Tuning an antibody Fv against a putative quinol monooxygenase

The antibody covers a mostly helical surface on a putative quinol monooxygenase from an unclassified Rhizobium. Prolines, leucine and tyrosine offer nonpolar patches, flanked by charged side chains and a loop with exposed backbone.

Target sequence: MKTLAYLQISALLLAGLFPGLAAAEGGPGVGYAKISDGAYSIVAEVRAKPGKEAELRAVTLPLIDLVRGDPANLVYFLQENRESPGHFIFYEIFANQADFEAHNAMPYVKDWFAKLPDLADGGVKVMRMEVLAPAGK

Starting heavy (HC) and light (LC) variable domains: VH: EVQLVQSGAEVKKPGESLKISCRGSGYNPTYFWIGWVRQMPGKGLEWMGIIHPGDSDTRYSPSFQGQVTISADKSINTAYLQWSSLKASDTAMYYCAREVRFRRSGYSYFDYWGQGTLVTVSS VL: DIQMTQSPSSLSASVGDRVTITCRASQSIYNYLNWYQQKPGKTPKLLIYAAVFRPSGVPSRFSGSGSGTDFTLTISSLQPEDFATYYCQQGDSSSPWSFGQGTKVEIK

Structure prediction before any mutation:
């Protein structure tokens, strides 16, 4: 950071927050540079049975803290479709395929899958994704 | 199926050494830790310590640090609890349990337990 | 160290009753709370983890709730096989693990 004037302005803006230094350094939000080449991304989809939307949500939300407590997971977002309550998308990134497979072997993941026959239609659809980046990034 | 099978009951005298075992099967041992839990007669459960058999990383409860040795043999997925010199106060049931551990958050729980090894120490 | 206090220490209830056991941590443990069941003369069994998760094979009459310092185990309709001692356990490995003192449930 080459200007003291920017730092002084950022300090005033940071009176209740610490965003100025991160914003000046961080640029475009969560950067592609923090995701390793060959990152193993997952998009997983589950749909609640009619009338089971709230229950599926309730048993699924606690997964967030458990998954994020494992260093093998790099990104984990549980998302619900704004237009379709009970339609959930998991956006997940692991450093490699072996880390994803180790995650799937965990007992708490199996426990969650075991609840799905009563709560969801069609099980879980899993798409195995490649994180694409512009050349030179 | 996941199983933890412990060695049989022991009757010992004060001052004797003892090593009891807990053999795991039905799972990949590199993903789990093994903990030891003491239950004195008529009392509750007390955590003693844990070990990761794959690399022998071992952690002790402060109450048991220096009182016992926890070790493992990864080639047979077996954890051990060992005393160099037993005391009458060591009379208890000893359980091993498999630990599911979340290393970033520090959260854990025991999902499967062994059948227990009764250790009786009397003169 | 984190102390875990269960209430009540014991209770008697009839088959079909709703049973509630509470566990209080001496400081916040988020949702890092586990419940175990130990039947007389038997090995402990995991009943609830992460305050609310029920493992496969545990009957749906068992449920957990709470976060922070106050946690509850509920048995919605007590069965004869539920005669046991129940232990809560804080699962935060950043401090020594501790069990509550146990709650003995007896059938009237």
């Amino acid at each position: 950071m080459k200007t003291l004037a920017y730092l002084q302005i950022s300090a005033l803006l940071l009176a209740g927050l610490f965003p100025g230094l991160a914003a000046a350094e961080g640029g475009p939000g969560v950067g592609y540079a923090k995701i390793s080449d060959g990152a193993y991304s997952i998009v997983a989809e589950v749909r609640a049975k009619p009338g089971k939307e709230a229950e599926l949500r309730a048993v699924t939300l606690p997964l967030i803290d458990l998954v994020r407590g494992d260093p093998a997971n790099l990104v984990y977002f549980l998302q619900e479709n704004r237009e379709s309550p009970g339609h959930f998308i998991f956006y997940e990134i692991f450093a490699n395929q072996a880390d994803f497979e180790a995650h799937n072997a965990m007992p708490y993941v199996k426990d969650w899958f075991a609840k799905l026959p009563d709560l969801a239609d069609g099980g879980v659809k899993v798409m195995r994704m490649e994180v694409l980046a512009p050349a030179g990034k | 199926e996941v199983q933890l099978v412990q060695s049989g009951a022991e009757v010992k005298k004060p001052g004797e050494s003892l090593k009891i075992s807990c053999r795991g099967s039905g799972y990949n041992p590199t993903y789990f830790w093994i903990g030891w839990v003491r239950q004195m007669p008529g009392k509750g459960l007390e955590w003693m310590g844990i070990i990761h058999p794959g690399d022998s990383d071992t952690r002790y409860s402060p109450s048991f640090q220096g009182q016992v040795t926890i070790s493992a043999d990864k080639s047979i997925n077996t954890a051990y609890l060992q005393w160099s010199s037993l005391k009458a106060s060591d009379t208890a049931m000893y359980y091993c349990a498999r630990e599911v551990r979340f290393r970033r958050s520090g959260y854990s729980y025991f999902d499967y337990w062994g059948q227990g090894t009764l250790v009786t120490v009397s003169s | 160290d984190i102390q875990m206090t269960q209430s009540p220490s014991s209770l008697s209830a009839s088959v079909g009753d709703r049973v509630t056991i509470t566990c209080r941590a001496s400081q916040s443990i988020y949702n890092y709370l586990n419940w175990y069941q130990q039947k007389p003369g038997k090995t402990p069994k995991l009943l609830i983890y992460a305050a609310v998760f029920r493992p496969s094979g545990v009957p749906s009459r068992f449920s957990g709730s709470g976060s922070g310092t106050d946690f509850t185990l509920t048995i919605s309709s007590l069965q004869p096989e539920d005669f046991a001692t129940y232990y809560c356990q804080q699962g935060d490995s950043s401090s020594p693990w501790s069990f509550g003192q146990g709650t003995k449930v007896e059938i009237k």

Numbering runs sequentially along each chain, and residues without an HC or LC label belong to the target. Every structure and effect on binding described here is computed, not measured.

The first mutant is HC Y31F with LC Y49G/S56R. HC Tyr31 rests on Ala102, LC Tyr49 lies against Tyr108 and Asp111, and both LC Tyr49 and LC Ser56 hydrogen-bond to Asp111. Predicted affinity falls sharply from the start, and no reliable pose emerges. Stripping Asp111 of partners may be responsible, but no replacement is isolated.

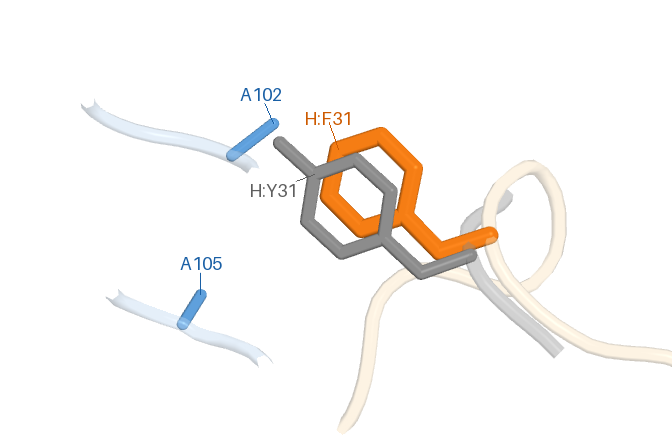
HC Y31F on the earlier pose near Ala102 and Ala105, with the old side chain gray, the new one orange and target residues blue. Each close-up shows one of several predicted models, with close polar atoms joined by dashes; the discussion ignores those that don't recur across predictions.

Next is HC R103F. This CDR-H3 arginine touches Pro71 and makes a backbone-to-backbone hydrogen bond with Gly69. Predicted affinity falls steeply, leaving the placement uncertain. Phenylalanine could make the same backbone bond, so the contacts do not explain the loss.

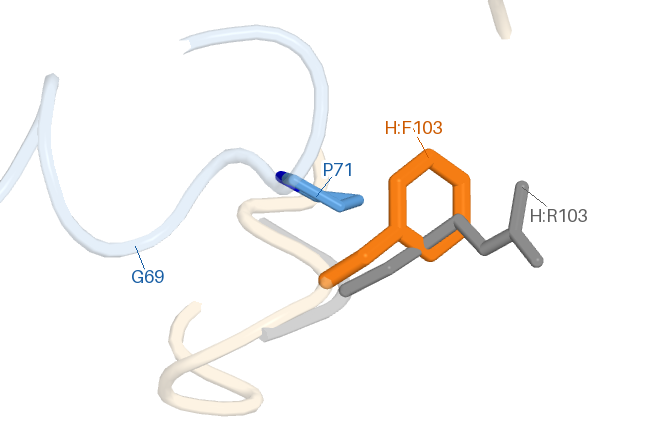
HC R103F on the earlier pose, beside Gly69 and Pro71.

HC Y31R with LC V52F/S56G alters the residues meeting Ala102, Pro62 and Asp111, respectively. The result is a large fall in predicted affinity, without a dependable pose. Glycine lacks serine's hydroxyl and phenylalanine might crowd Pro62, but their effects cannot be separated.

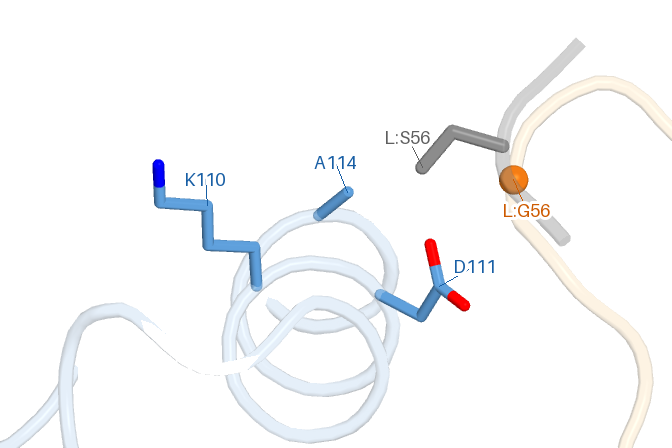
LC S56G with Lys110, Asp111 and Ala114.

Another mutant combines HC R98V with LC Y49F/F53Q. HC Arg98 grazes Pro107, LC Tyr49 bonds to Asp111, and LC Phe53 covers Pro62, Leu63 and Leu66. Predicted affinity falls a long way, and the antibody finds no clear position. Losing the tyrosine hydroxyl or putting a polar amide on a nonpolar patch could each contribute.

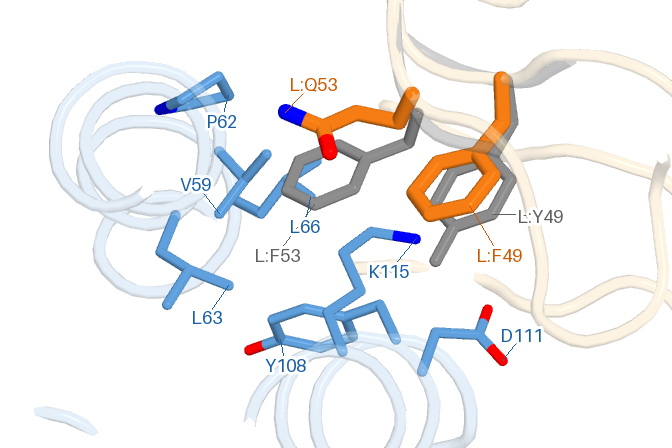
LC Y49F/F53Q on the earlier pose, near Pro62, Leu66, Tyr108 and Asp111.

LC Y49I changes only the framework tyrosine that meets Tyr108 and Asp111. Predicted affinity falls heavily, with no trustworthy pose. Isoleucine is hydrophobic, but it has neither the flat ring nor the hydroxyl, and this site probably needs at least one.

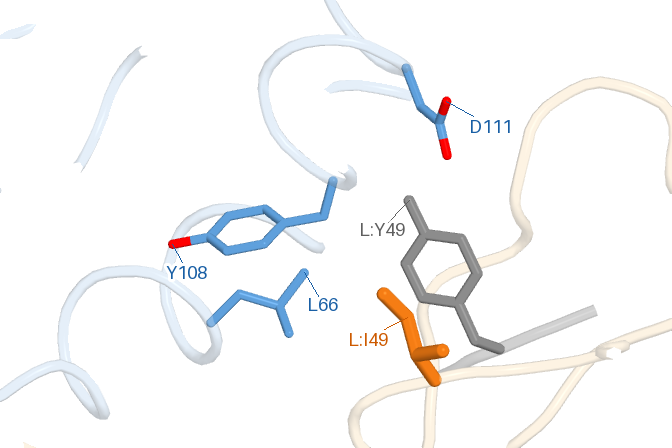
LC Y49I with Leu66, Tyr108 and Asp111.

HC Y31R now appears alone, replacing the ring on Ala102. Predicted affinity falls far and the pose is unresolved, so this replacement could by itself account for the earlier triple mutant's result. A flexible, charged side chain is probably a poor cover for alanine's methyl group.

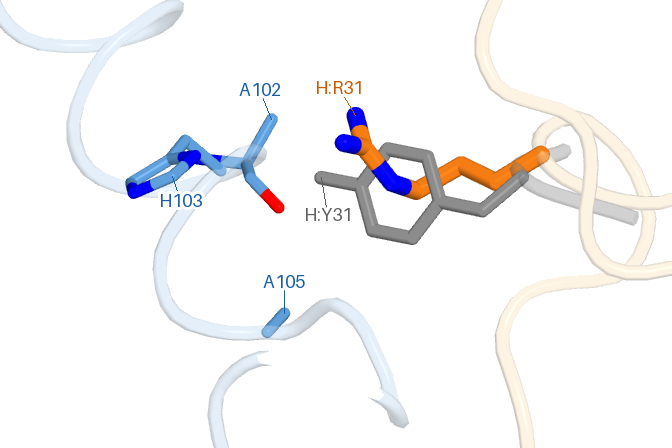
HC Y31R on the earlier pose, near Ala102, His103 and Ala105.

In HC F32L/R103H/S105N, the original phenylalanine sits on Pro107, while the arginine and serine bond through their backbones to Gly69. Again predicted affinity falls sharply, with no convincing pose. Weaker proline packing or a reshaped CDR-H3 are possible causes.

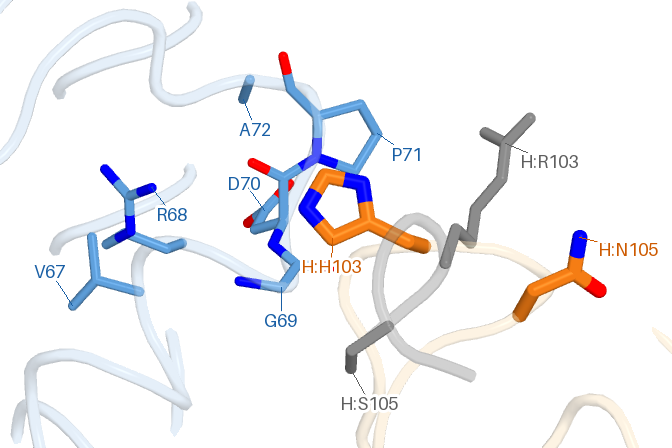
HC R103H/S105N on the earlier pose, along target residues Val67 to Ala72.

HC R104W replaces an arginine that hydrogen-bonds to the backbone of Arg68, Asp70, Pro71 and Asn73, while its own backbone pairs with Gly69. A large fall in predicted affinity follows, and no pose is reliable. Arginine's guanidinium can donate to several carbonyls at once, which tryptophan probably cannot mimic. The starting design is still the running best.

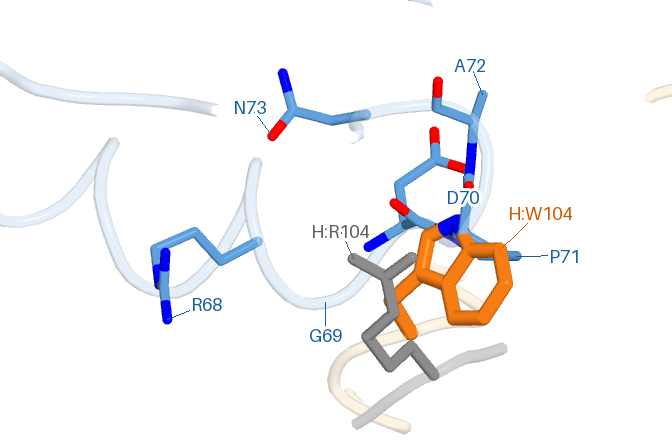
HC R104W on the earlier pose, along target residues Arg68 to Asn73.

LC F53I exchanges the CDR-L2 ring lying across Pro62, Leu63 and Leu66. Predicted affinity rises, and this mutant becomes the running best. Isoleucine contacts only Pro62, and LC Arg54 no longer sits close to the like charge of Lys115. The smaller side chain may let the loop settle more comfortably, despite touching less.

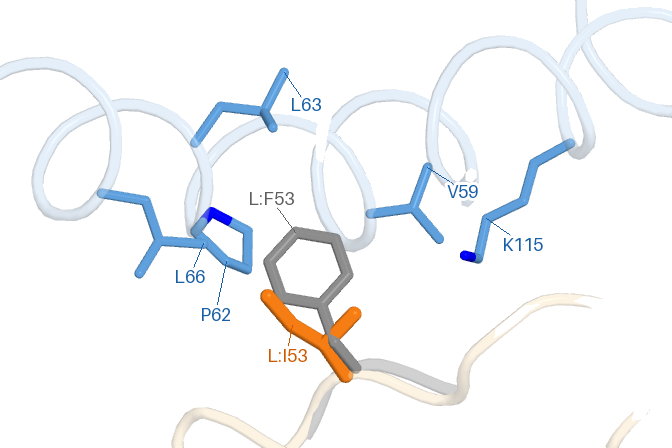
LC F53I with Pro62, Leu63, Leu66 and Lys115.

On that background comes HC W33Y/S105T with LC I29V. Of the old residues, only HC Ser105 makes steady contact, through its backbone bond to Gly69. Predicted affinity rises again, and all three replacements join the running best. HC Thr105 only brushes Gly69, and the other two remain without steady contact. HC Tyr31 gains Ala105, while HC Arg104 stops packing against Asp70. A subtle repositioning of the loops may help, but no single replacement can take the credit.

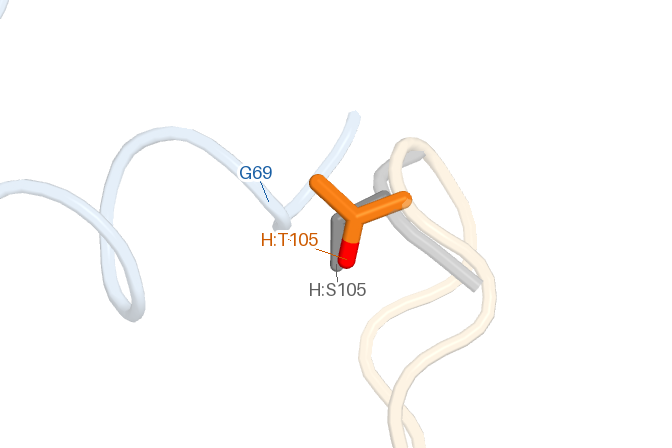
HC S105T beside Gly69.

LC I53F puts phenylalanine back where isoleucine touches Pro62. Predicted affinity falls, so isoleucine stays. The ring regains Leu63 and Leu66, showing that more contact need not be better. The charge clash with Lys115 does not reappear, which suggests that fit matters here beyond any relief of repulsion.

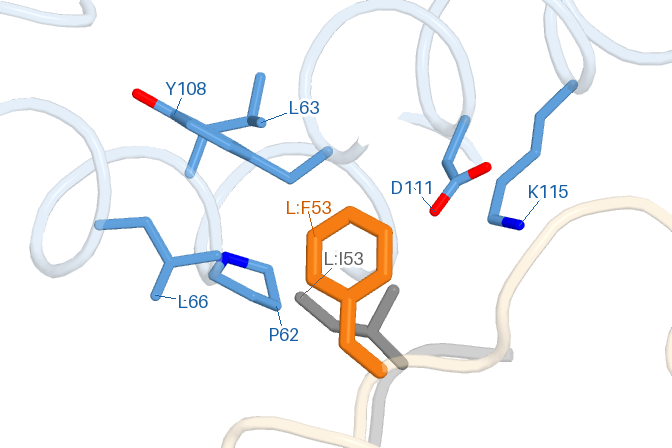
LC I53F with Pro62, Leu63, Leu66 and Lys115.

LC Y49M revisits the tyrosine against Tyr108 and Asp111. Predicted affinity falls far below the running best, with no settled pose. Methionine is long and adaptable, yet apparently cannot stand in for a rigid ring tipped with a hydrogen-bond donor.

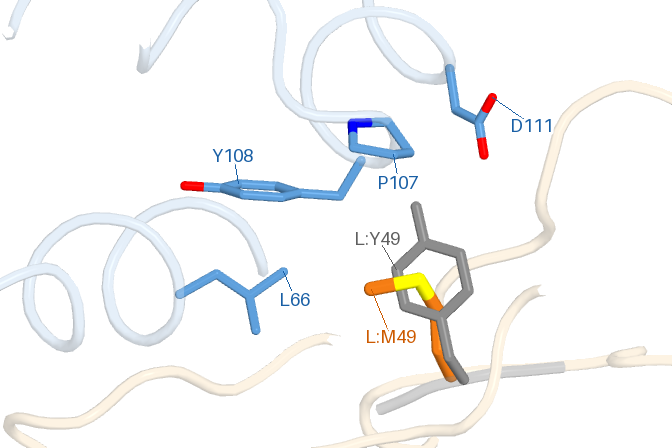
LC Y49M with Leu66, Pro107, Tyr108 and Asp111.

LC Y49D puts an acid in place of that same tyrosine. Here too predicted affinity falls steeply and the pose is uncertain. Aspartate gives up the ring and the donor, and probably adds repulsion from Asp111.

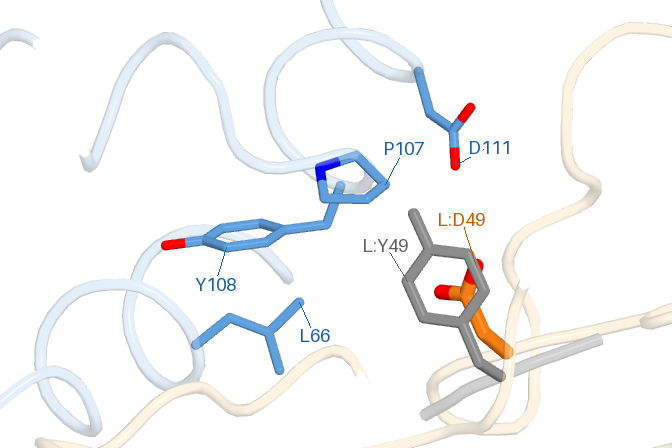
LC Y49D on the earlier pose, near Leu66, Pro107, Tyr108 and Asp111.

HC N28D with LC N31F/Y32R changes peripheral residues, of which only LC Asn31 even grazes the target, at Asp65. Predicted affinity falls greatly. LC Phe31 packs against Leu61 and Pro62 and LC Arg32 forms a salt bridge with Asp65, while HC Asp28 makes no steady contact. However, the pose shifts: HC Tyr31 and HC Phe32 lose Ala102, Ala105 and Pro107, and LC Arg54 approaches Lys115. The new light-chain contacts seem to come at the heavy chain's expense.

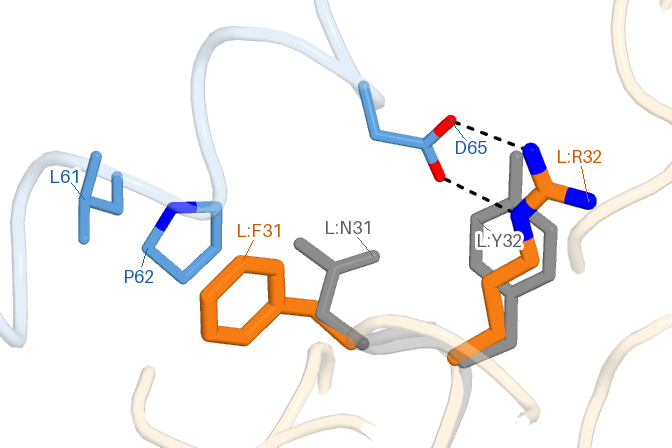
LC N31F/Y32R near Leu61, Pro62 and Asp65, with the old binder laid onto the new pose.

HC G54S with LC Y32R/I53F alters two residues lacking steady contacts, plus the isoleucine on Pro62. Predicted affinity falls, leaving the running best unchanged. HC Ser54 stays clear, LC Arg32 pairs with Asp65, LC Phe53 reaches both leucines, and HC Arg104 regains Asp70. Meanwhile HC Tyr31 loses Ala105 and LC Arg54 nears Lys115. LC I53F is unfavorable alone, and the salt bridge evidently does not rescue this combination.

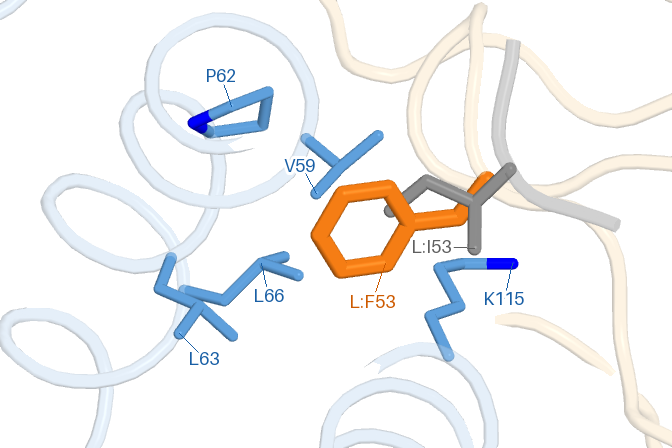
LC I53F with Val59, Pro62, Leu63, Leu66 and Lys115.

The overall best carries HC W33Y/S105T and LC I29V/F53I. Its predicted affinity is far above the start's, and its modelled interface is moderately confident.

Final sequences: VH: EVQLVQSGAEVKKPGESLKISCRGSGYNPTYFYIGWVRQMPGKGLEWMGIIHPGDSDTRYSPSFQGQVTISADKSINTAYLQWSSLKASDTAMYYCAREVRFRRTGYSYFDYWGQGTLVTVSS VL: DIQMTQSPSSLSASVGDRVTITCRASQSVYNYLNWYQQKPGKTPKLLIYAAVIRPSGVPSRFSGSGSGTDFTLTISSLQPEDFATYYCQQGDSSSPWSFGQGTKVEIK

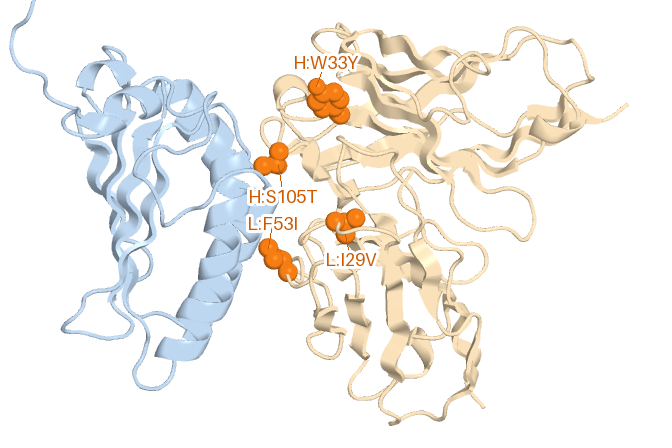
The final complex, with the target pale blue, the binder pale orange and side chains that differ from the start as orange spheres.

On this target, the predictions favor arginines at HC 103 and 104 along the Gly69 loop, the latter donating to the target's backbone. They favor tyrosine at LC 49, against Tyr108 and Asp111, tyrosine at HC 31, over Ala102 and Ala105, and compact isoleucine at LC 53, on Pro62. The best model also has HC Phe32 and HC Val100 on Pro107, HC Phe102 and HC Tyr107 on Leu66, LC Ser56 bonded to Asp111 and LC Tyr30 bonded to Asp65, though none was varied alone.

The predictions argue against aromatic replacements for the two CDR-H3 arginines, aliphatic or acidic residues at LC 49, arginine at HC 31 and phenylalanine at LC 53. They also caution against added edge contacts that displace the heavy chain.